# Substitutions in a minibinder against a DUF86 protein

The target is a DUF86 domain-containing protein from Clostridiaceae, or possibly one domain of it. Its binding site is mostly helical and mixes hydrophobic side chains with lysines and acidic residues.

Target sequence: MSPYYKYKKESLNKKFNTAKDTLALMQGAMKEYEKTNSIYIKRGIIGYYQDFTEYIIDMCETYLAMTDNYEDGLSGLQIIKKANIYGFIDFELEKYLLVIVKLRNRYTHDYYKRERVEEDIFSFCFKKMDTLKLFLQITNEKIKMDYEL

Starting minibinder, 74 residues: GETEEERRERRRRRRRKLQRMLGNLARAAAKLAEMLANSDDEDDREDTAQLLASALRLMGEIVRRLREIDEEEQ

A model of the two together, with the target as the first chain:
């Protein structure tokens, strides 16, 4: 294993751990929201969702760089599709991740519907927390298998 | 180069790691199957089924790699 490849592997693991920590913070905020119904906590949950999505895209991008397949200027959706092409994520993980990113993109691009999109993100987080955790668990095992951690 | 004893030890470490990964994925798959059986929302069932399929596919790859390691020892 080259020093460059080992360095990028450590970067990939750090981004995974950050995504995992973000999800844990989101879950904690969800529990507090159930007690308080605070609009500020609700906004925090949406913020964690956006952060989580960015960290997942960053992981895919890091993988592409490790395999010398990085291309500058790609959208998040293009990065995810390319990550599938080069073997970081399988077809099923790609499909699930595209749902996550497309929902985040609606928040960024549909500013005149922002309140409705916020409700969709909020509902997704509450409904899919266990699914998001299992997605990370499967992804972690894929990383370990590819790099024999 | 690597000695025969070092190769055997490397294979043993690799086998143990793959076996732990297989166990982790089997637990994830069992949870996903439970979620799928209890879900009444079509979009949730689709998402859950996709992750289950991914977990099972990765488990299959691990089983193949474990078989390859066992064949190398023969």
């Amino acid at each position: 294993m080259s020093p460059y490849y080992k360095y990028k592997k450590e970067s990939l693991n750090k981004k995974f751990n950050t995504a995992k920590d973000t999800l844990a913070l989101m879950q904690g905020a969800m529990k507090e929201y159930e007690k308080t119904n605070s609009i500020y906590i609700k906004r925090g949950i949406i913020g964690y969702y956006q952060d989580f999505t960015e960290y997942i895209i960053d992981m895919c991008e890091t993988y592409l760089a490790m395999t010398d397949n990085y291309e500058d200027g790609l959208s998040g959706l293009q990065i995810i599709k390319k990550a599938n092409i080069y073997g970081f994520i399988d077809f099923e993980l790609e499909k699930y991740l595209l749902v996550i990113v497309k929902l985040r993109n609606r928040y960024t691009h549909d500013y005149y519907k922002r309140e409705r999109v916020e409700e969709d993100i909020f509902s997704f987080c509450f409904k899919k927390m266990d699914t998001l955790k299992l997605f990370l668990q499967i992804t972690n095992e894929k990383i370990k298998m590819d790099y024999e951690l | 180069g690597e000695t025969e004893e070092e190769r055997r030890e490397r294979r043993r470490r690799r086998r143990r790691k793959l076996q732990r990964m297989l166990g982790n994925l089997a637990r994830a798959a069992a949870k996903l199957a439970e979620m799928l059986a209890n879900s009444d929302d079509e979009d949730d069932r689709e998402d859950t089924a996709q992750l289950l399929a991914s977990a099972l596919r990765l488990m299959g790859e691990i089983v193949r790699r474990l078989r390859e390691i066992d064949e190398e020892e023969q």

All structures and binding outcomes here come from computational prediction, and none has been measured. Each mutant is built from and compared with the parent, the best design so far. Substitutions are always in the binder, and target residues are identified as such.

## 1. p.Ala28Gly

Problem: Ala28, in helix 1, only grazes target Leu134 and Gln137. Please say whether p.Ala28Gly loses or gains predicted affinity relative to the parent.

Solution: It loses predicted affinity and is dropped. Gly28 remains marginally in contact with the same residues, while Met21 loses its contact with target Glu141. Glycine probably destabilizes the helix and leaves space unfilled.

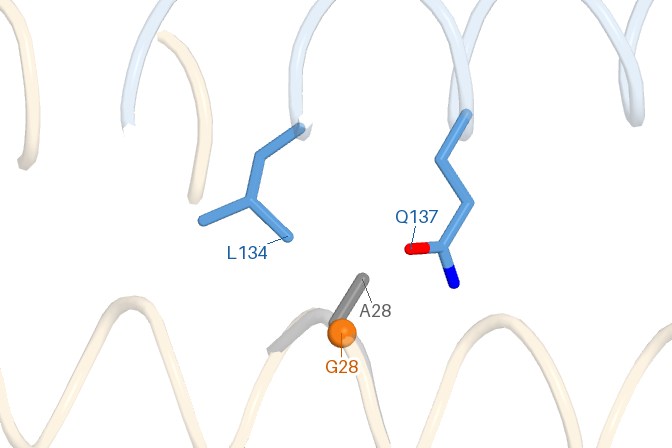
The p.Ala28Gly substitution, with the old residue in gray, the new in orange, and target Leu134 and Gln137 in blue. Here and below, any dashes link polar atoms that lie close in one sampled model; the text goes by what most predictions agree on, which may be fewer bonds.

## 2. p.Lys31Leu and p.Ala55Leu

Problem: Lys31 in helix 1 rests against target Leu134, and Ala55 in helix 2 against target Ile138. Do p.Lys31Leu and p.Ala55Leu make a better binder?

Solution: No, a far worse one is predicted, and the parent stays. Leu31 hardly reaches target Leu134. Leu55 still meets target Ile138, but Leu25 no longer does. Extra bulk at 55 may crowd the interface, although this pair cannot isolate the cause.

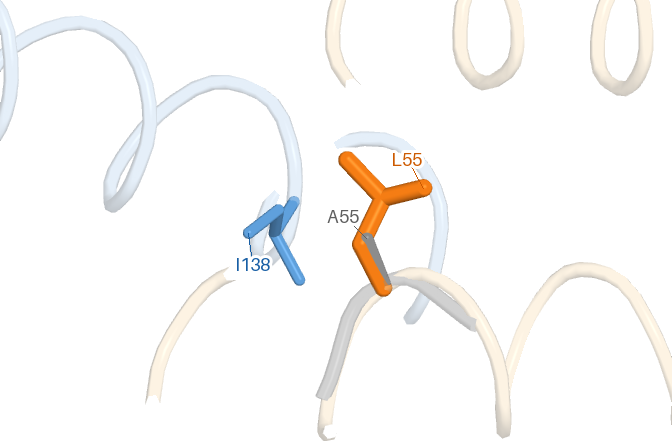
The p.Ala55Leu substitution beside target Ile138.

## 3. p.Gln50Asp and p.Leu51Gln

Problem: In helix 2, Gln50 contacts target Glu92 and Lys95, while Leu51 sits against target Tyr96, Thr131 and Phe135. State how p.Gln50Asp with p.Leu51Gln alters the interaction.

Solution: The predicted interaction is greatly diminished, and both are discarded. The binder cannot be placed reliably, so its new contacts are unknown. An acid near target Glu92 and a polar amide in a largely hydrophobic patch are both plausible causes.

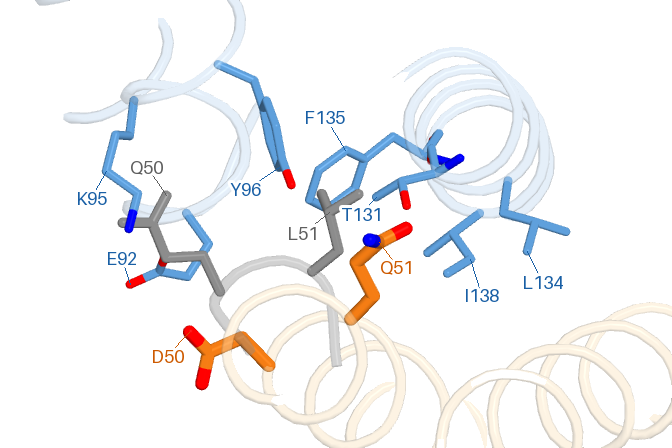
The p.Gln50Asp and p.Leu51Gln substitutions with target Glu92, Lys95, Tyr96, Thr131 and Phe135.

## 4. p.Gln50Leu

Problem: Gln50 lies along target Glu92 and Lys95. Is p.Gln50Leu neutral as far as binding goes?

Solution: No, it is predicted to be beneficial, and this mutant becomes the parent. Leu50 keeps both partners; elsewhere, Asp44 gains packing with target Lys128 and Asp41 loses it with target Lys127. Glutamate and lysine have hydrocarbon stems beneath their charged tips, which leucine may cover better than glutamine does.

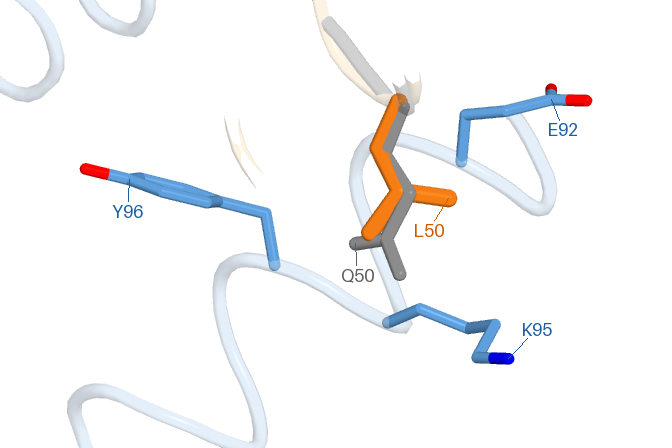
The p.Gln50Leu substitution with target Glu92, Lys95 and Tyr96.

## 5. p.Met21Ile

Problem: Met21, in helix 1, touches target Glu141, Lys144 and Met145. Does the p.Met21Ile mutant lose or gain affinity?

Solution: It gains predicted affinity and is carried forward. Ile21 touches the same residues, and some helix 2 packing is lost, so the contacts do not explain the gain. Perhaps a less flexible hydrophobic side chain costs less to hold in place.

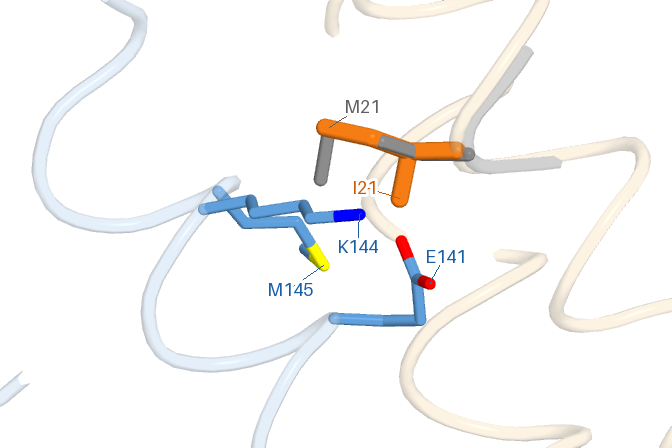
The p.Met21Ile substitution with target Glu141, Lys144 and Met145.

## 6. p.Leu25Asn

Problem: Leu25, in helix 1, leans on target Ile138 and Glu141. Does p.Leu25Asn improve the binder?

Solution: No, the computed binding is worse, so leucine stays. Asn25 scarcely reaches either residue. A shorter, polar side chain probably covers this surface poorly, and a new salt bridge between Arg65 and target Asp146 does not appear to compensate.

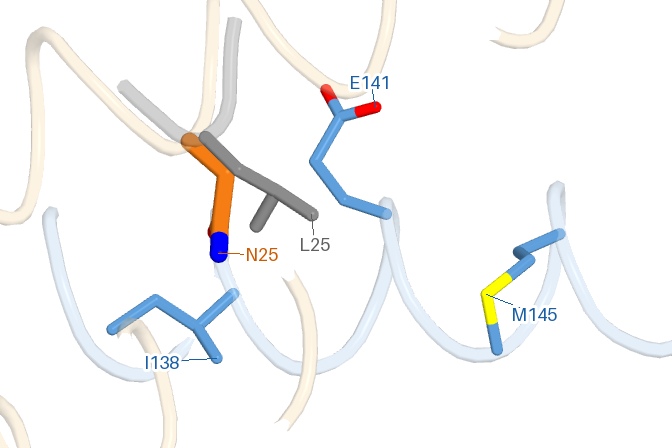
The p.Leu25Asn substitution with target Ile138, Glu141 and Met145.

## 7. p.Ala28Ile and p.Asp44Leu

Problem: Ala28 now skims target Leu134, Gln137 and Ile138, while Asp44 in helix 2 lies against target Lys128. State how p.Ala28Ile with p.Asp44Leu alters the interaction.

Solution: The modelled interaction is enhanced, and both enter the parent. Ile28 settles against target Gln137 and Ile138, Leu44 retains the lysine contact, and Asp43 gains a salt bridge to target Lys127. Filling space at 28 would fit the earlier loss with glycine, but neither substitution can be credited alone.

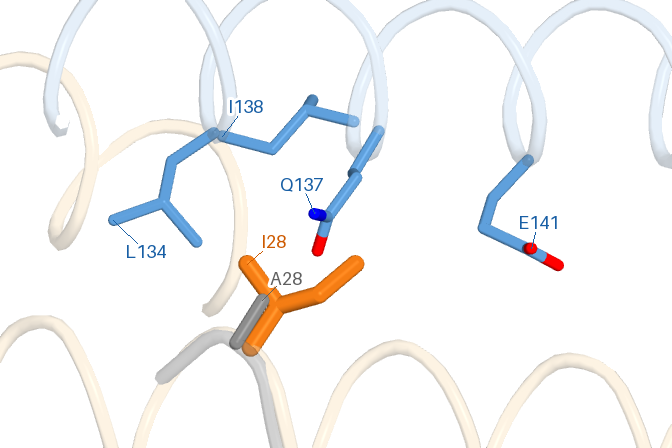
The p.Ala28Ile substitution with target Leu134, Gln137 and Ile138.

## 8. p.Ile21Asp and p.Asn24Lys

Problem: Ile21 contacts target Lys144 and Met145. One turn along, Asn24 touches and hydrogen-bonds to target Glu141. Is combining p.Ile21Asp with p.Asn24Lys neutral for binding?

Solution: No, it is predicted to be detrimental, and the parent stands. Asp21 forms a salt bridge with target Lys144 but sits near target Glu141. Lys24 touches that glutamate without the hydrogen bond and approaches target Lys144. Each new charge thus meets a like charge, which, with the lost hydrophobic contact, probably outweighs the bridge.

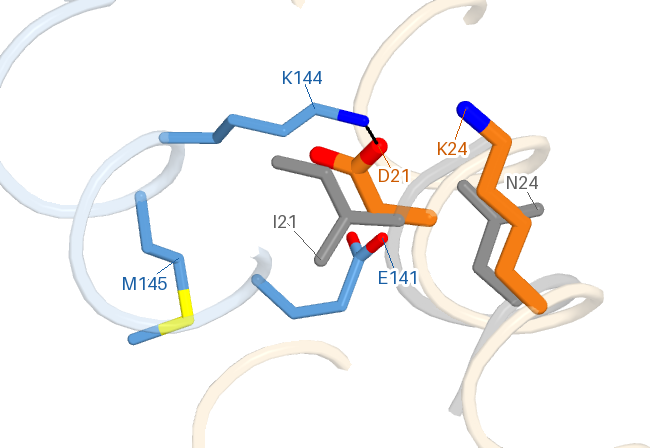
The p.Ile21Asp and p.Asn24Lys substitutions with target Glu141, Lys144 and Met145.

## 9. p.Arg14Lys

Problem: Arg14, in helix 1, lies against target Glu148 and forms a salt bridge with it. Please decide whether p.Arg14Lys loses or gains affinity.

Solution: Predicted affinity is about the same, and arginine is retained. Lys14 only brushes the glutamate, while Lys17 gains packing with target Leu149. This bridge to a target loop may be too exposed to water to contribute much.

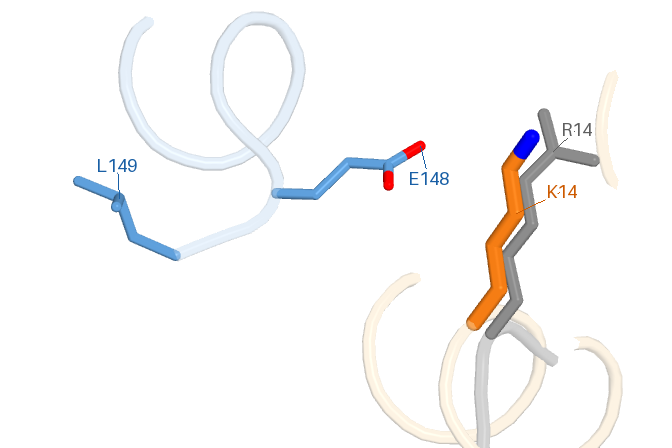
The p.Arg14Lys substitution with target Glu148 and Leu149.

## 10. p.Leu51Phe

Problem: Leu51 nestles among target Tyr96, Thr131, Phe135 and Ile138. Does p.Leu51Phe make a better binder?

Solution: No, a worse one is predicted, and it is set aside. Phe51 keeps those partners and adds target Leu93 and Leu134. However, Lys31, Met35 and Asp41 lose packing with target Leu134, Asp130 and Lys127, respectively. The ring may wedge neighbouring parts of the interface apart.

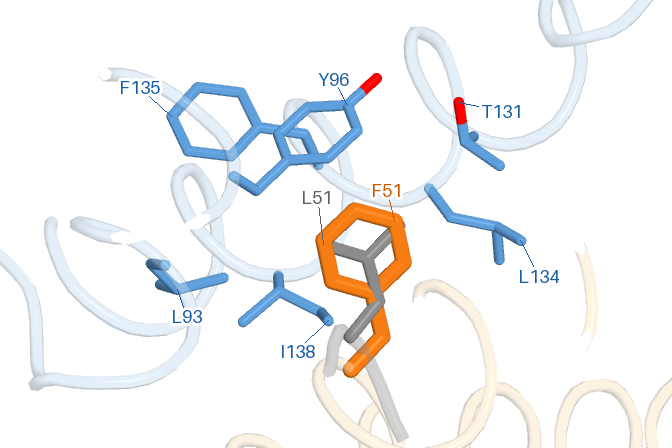
The p.Leu51Phe substitution with target Leu93, Tyr96, Thr131, Leu134, Phe135 and Ile138.

## 11. p.Asp43Leu

Problem: Asp43, early in helix 2, forms salt bridges with target Lys127 and Lys128. State how p.Asp43Leu alters the interaction.

Solution: It leaves the computed interaction essentially unaltered, and the parent stays. Leu43 gives up the bridges and makes only glancing contact with target Lys128. These charge pairs may gain little over being surrounded by water.

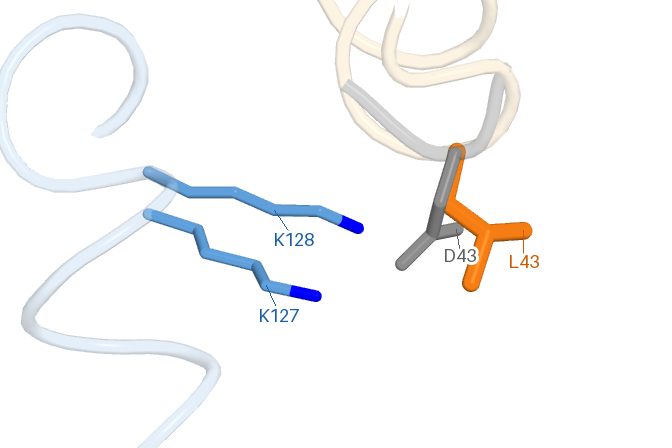
The p.Asp43Leu substitution with target Lys127 and Lys128.

## 12. p.Lys31Ile

Problem: Lys31 rests on target Leu134. Is p.Lys31Ile a neutral change for binding?

Solution: Yes, it is predicted to be about neutral and is not adopted. Ile31 keeps the contact, suggesting that lysine's hydrocarbon stem already does the job. This tolerance casts suspicion on p.Ala55Leu in mutant 2, although leucine at 31 could behave differently.

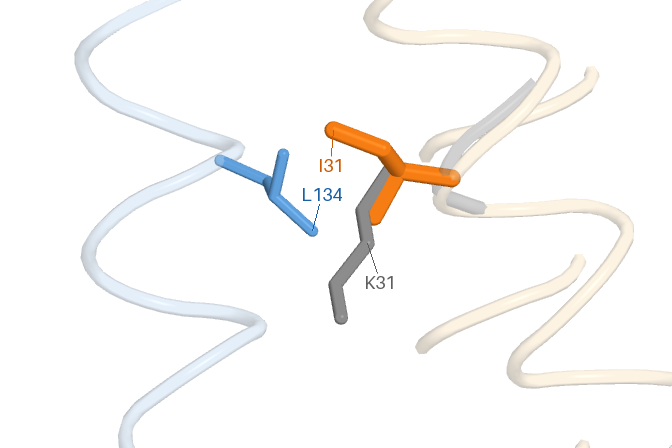
The p.Lys31Ile substitution beside target Leu134.

## 13. p.Asn24Ser

Problem: Asn24 sits against target Glu141 and hydrogen-bonds to it. Would you expect p.Asn24Ser to lose or gain affinity?

Solution: Neither a clear gain nor a loss is predicted, so asparagine remains. Ser24 preserves both interactions, and Ile21 regains contact with the same glutamate. Either small hydrogen-bond donor seems sufficient.

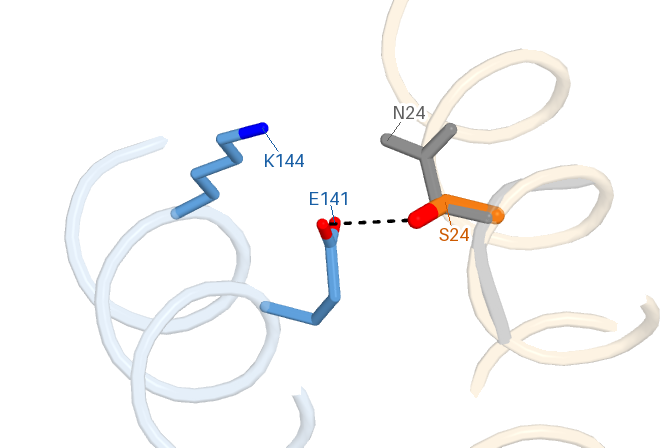
The p.Asn24Ser substitution with target Glu141 and Lys144.

## 14. p.Leu32Trp and p.Ser54Arg

Problem: Leu32 in helix 1 contacts target Leu134. Ser54 in helix 2 hydrogen-bonds to target Asp90 and touches target Leu93. Do p.Leu32Trp and p.Ser54Arg improve the binder?

Solution: No, modelled binding is far worse, and neither is kept. Trp32 adds contact with target Gln137. Arg54 trades the aspartate hydrogen bond for one to the backbone of target Phe88 and reaches target Ile138. Meanwhile, Ile28, Lys31 and Met35 all lose packing. Either large side chain, or both, may disrupt the close fit.

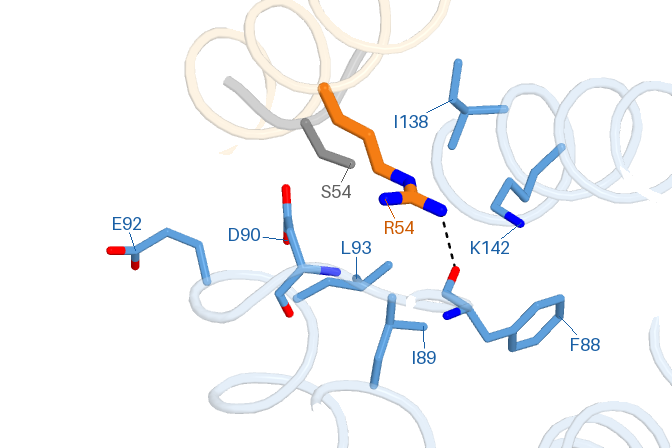
The p.Ser54Arg substitution with target Phe88, Asp90, Leu93 and Ile138.

## 15. p.Leu25Lys and p.Arg65Asp

Problem: Leu25 touches target Glu141. Arg65, in helix 2, hydrogen-bonds to the backbone of target Met145 and pairs with target Glu148. State how p.Leu25Lys with p.Arg65Asp alters the interaction.

Solution: The predicted interaction is sharply diminished, and the parent stands. Lys25 contacts target Ile138 and Glu141 and hydrogen-bonds to the former's backbone, but Asp65 loses both of arginine's interactions. Partly burying a lysine and reversing a charge near target Glu148 could each be costly; their shares cannot be separated.

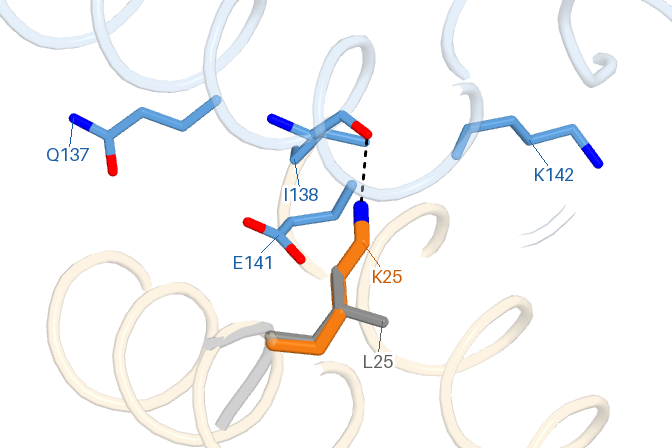
The p.Leu25Lys substitution with target Gln137, Ile138, Glu141 and Lys142.

## 16. p.Ser54Glu

Problem: Ser54 hydrogen-bonds to target Asp90 and rests against target Leu93. Is p.Ser54Glu neutral as far as binding goes?

Solution: No, it is computed to be detrimental, so serine stays. Glu54 keeps the leucine contact but loses the hydrogen bond and lies near target Asp90 and Glu92. Arg57 also loses its bridge to target Glu92. Repulsion from this acidic patch is a likely cause, and the long side chain may also fit poorly.

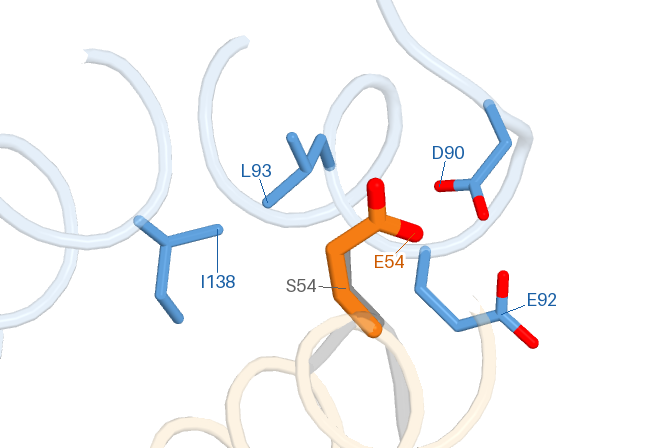
The p.Ser54Glu substitution with target Asp90, Glu92 and Leu93.

## 17. p.Ile21Trp

Problem: Ile21 lies against target Lys144 and Met145. Please say whether p.Ile21Trp loses or gains affinity.

Solution: Neither, as predicted affinity is roughly level, and isoleucine is retained. Trp21 keeps both partners and extends to target Glu148, while Leu44 loses contact with target Lys128. The position seems to have room for a large hydrophobic group without rewarding the added size.

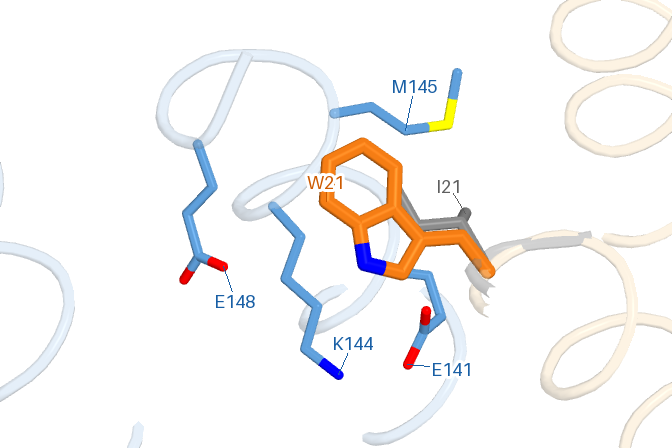
The p.Ile21Trp substitution with target Lys144, Met145 and Glu148.

## 18. p.Ile28Thr

Problem: Ile28 contacts target Gln137 and Ile138. Does p.Ile28Thr make a better binder?

Solution: No, predicted binding is hardly different, and the parent stays. Thr28 meets target Leu134 and Ile138 and hydrogen-bonds to target Gln137. Threonine branches like isoleucine, and its hydrogen bond may offset its smaller hydrophobic surface.

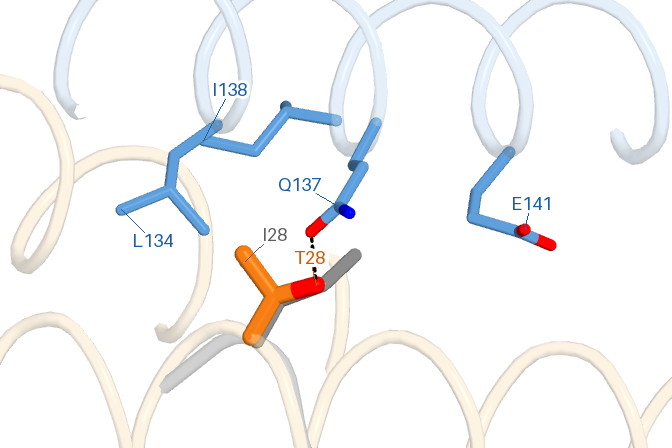
The p.Ile28Thr substitution with target Leu134, Gln137 and Ile138.

## What this target wants

The best design carries p.Met21Ile, p.Ala28Ile, p.Asp44Leu and p.Gln50Leu. It is predicted to bind far better than the starting design, with a confidently modelled interface.

Final sequence: GETEEERRERRRRRRRKLQRILGNLARIAAKLAEMLANSDDEDLREDTALLLASALRLMGEIVRRLREIDEEEQ

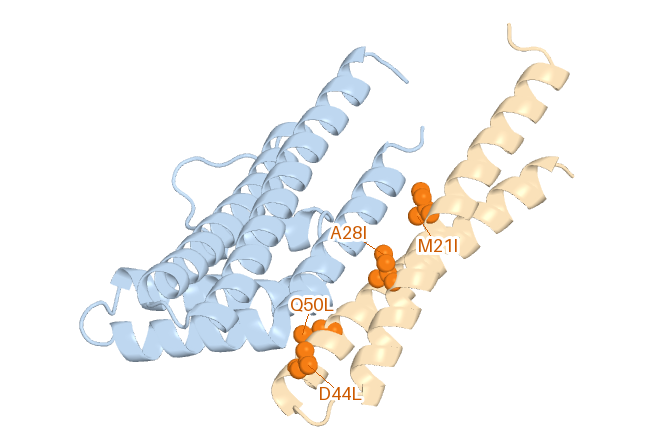
The final complex, with the target pale blue, the binder pale orange, and side chains that differ from the start as orange spheres.

The predictions favor a closely fitted hydrophobic centre: Leu51 against target Tyr96, Thr131, Phe135 and Ile138, with Leu25 and either isoleucine or threonine at 28 along the adjoining surface. Leu32 and Met35 cover target Leu134, while Leu58 and Ile62 cover target Met145, though of these only Leu32 is varied. Leucine at 50 and isoleucine or tryptophan at 21 are favored even beside charged target residues. The separate contribution of Leu44 is unknown.

Among polar positions, the predictions favor small hydrogen-bond donors: asparagine or serine at 24 for target Glu141, and serine at 54 for target Asp90. Keeping Arg65 and a small residue at 55 looks prudent, though that evidence comes from paired substitutions. Positions 14, 31 and 43 tolerate the single substitutions tried.

The predictions disfavor glycine at 28, polar replacements for Leu25 or Leu51, and new charges beside like charges. They also disfavor extra bulk at 51, and possibly at 32, 54 and 55, even where the larger side chain touches more of the target.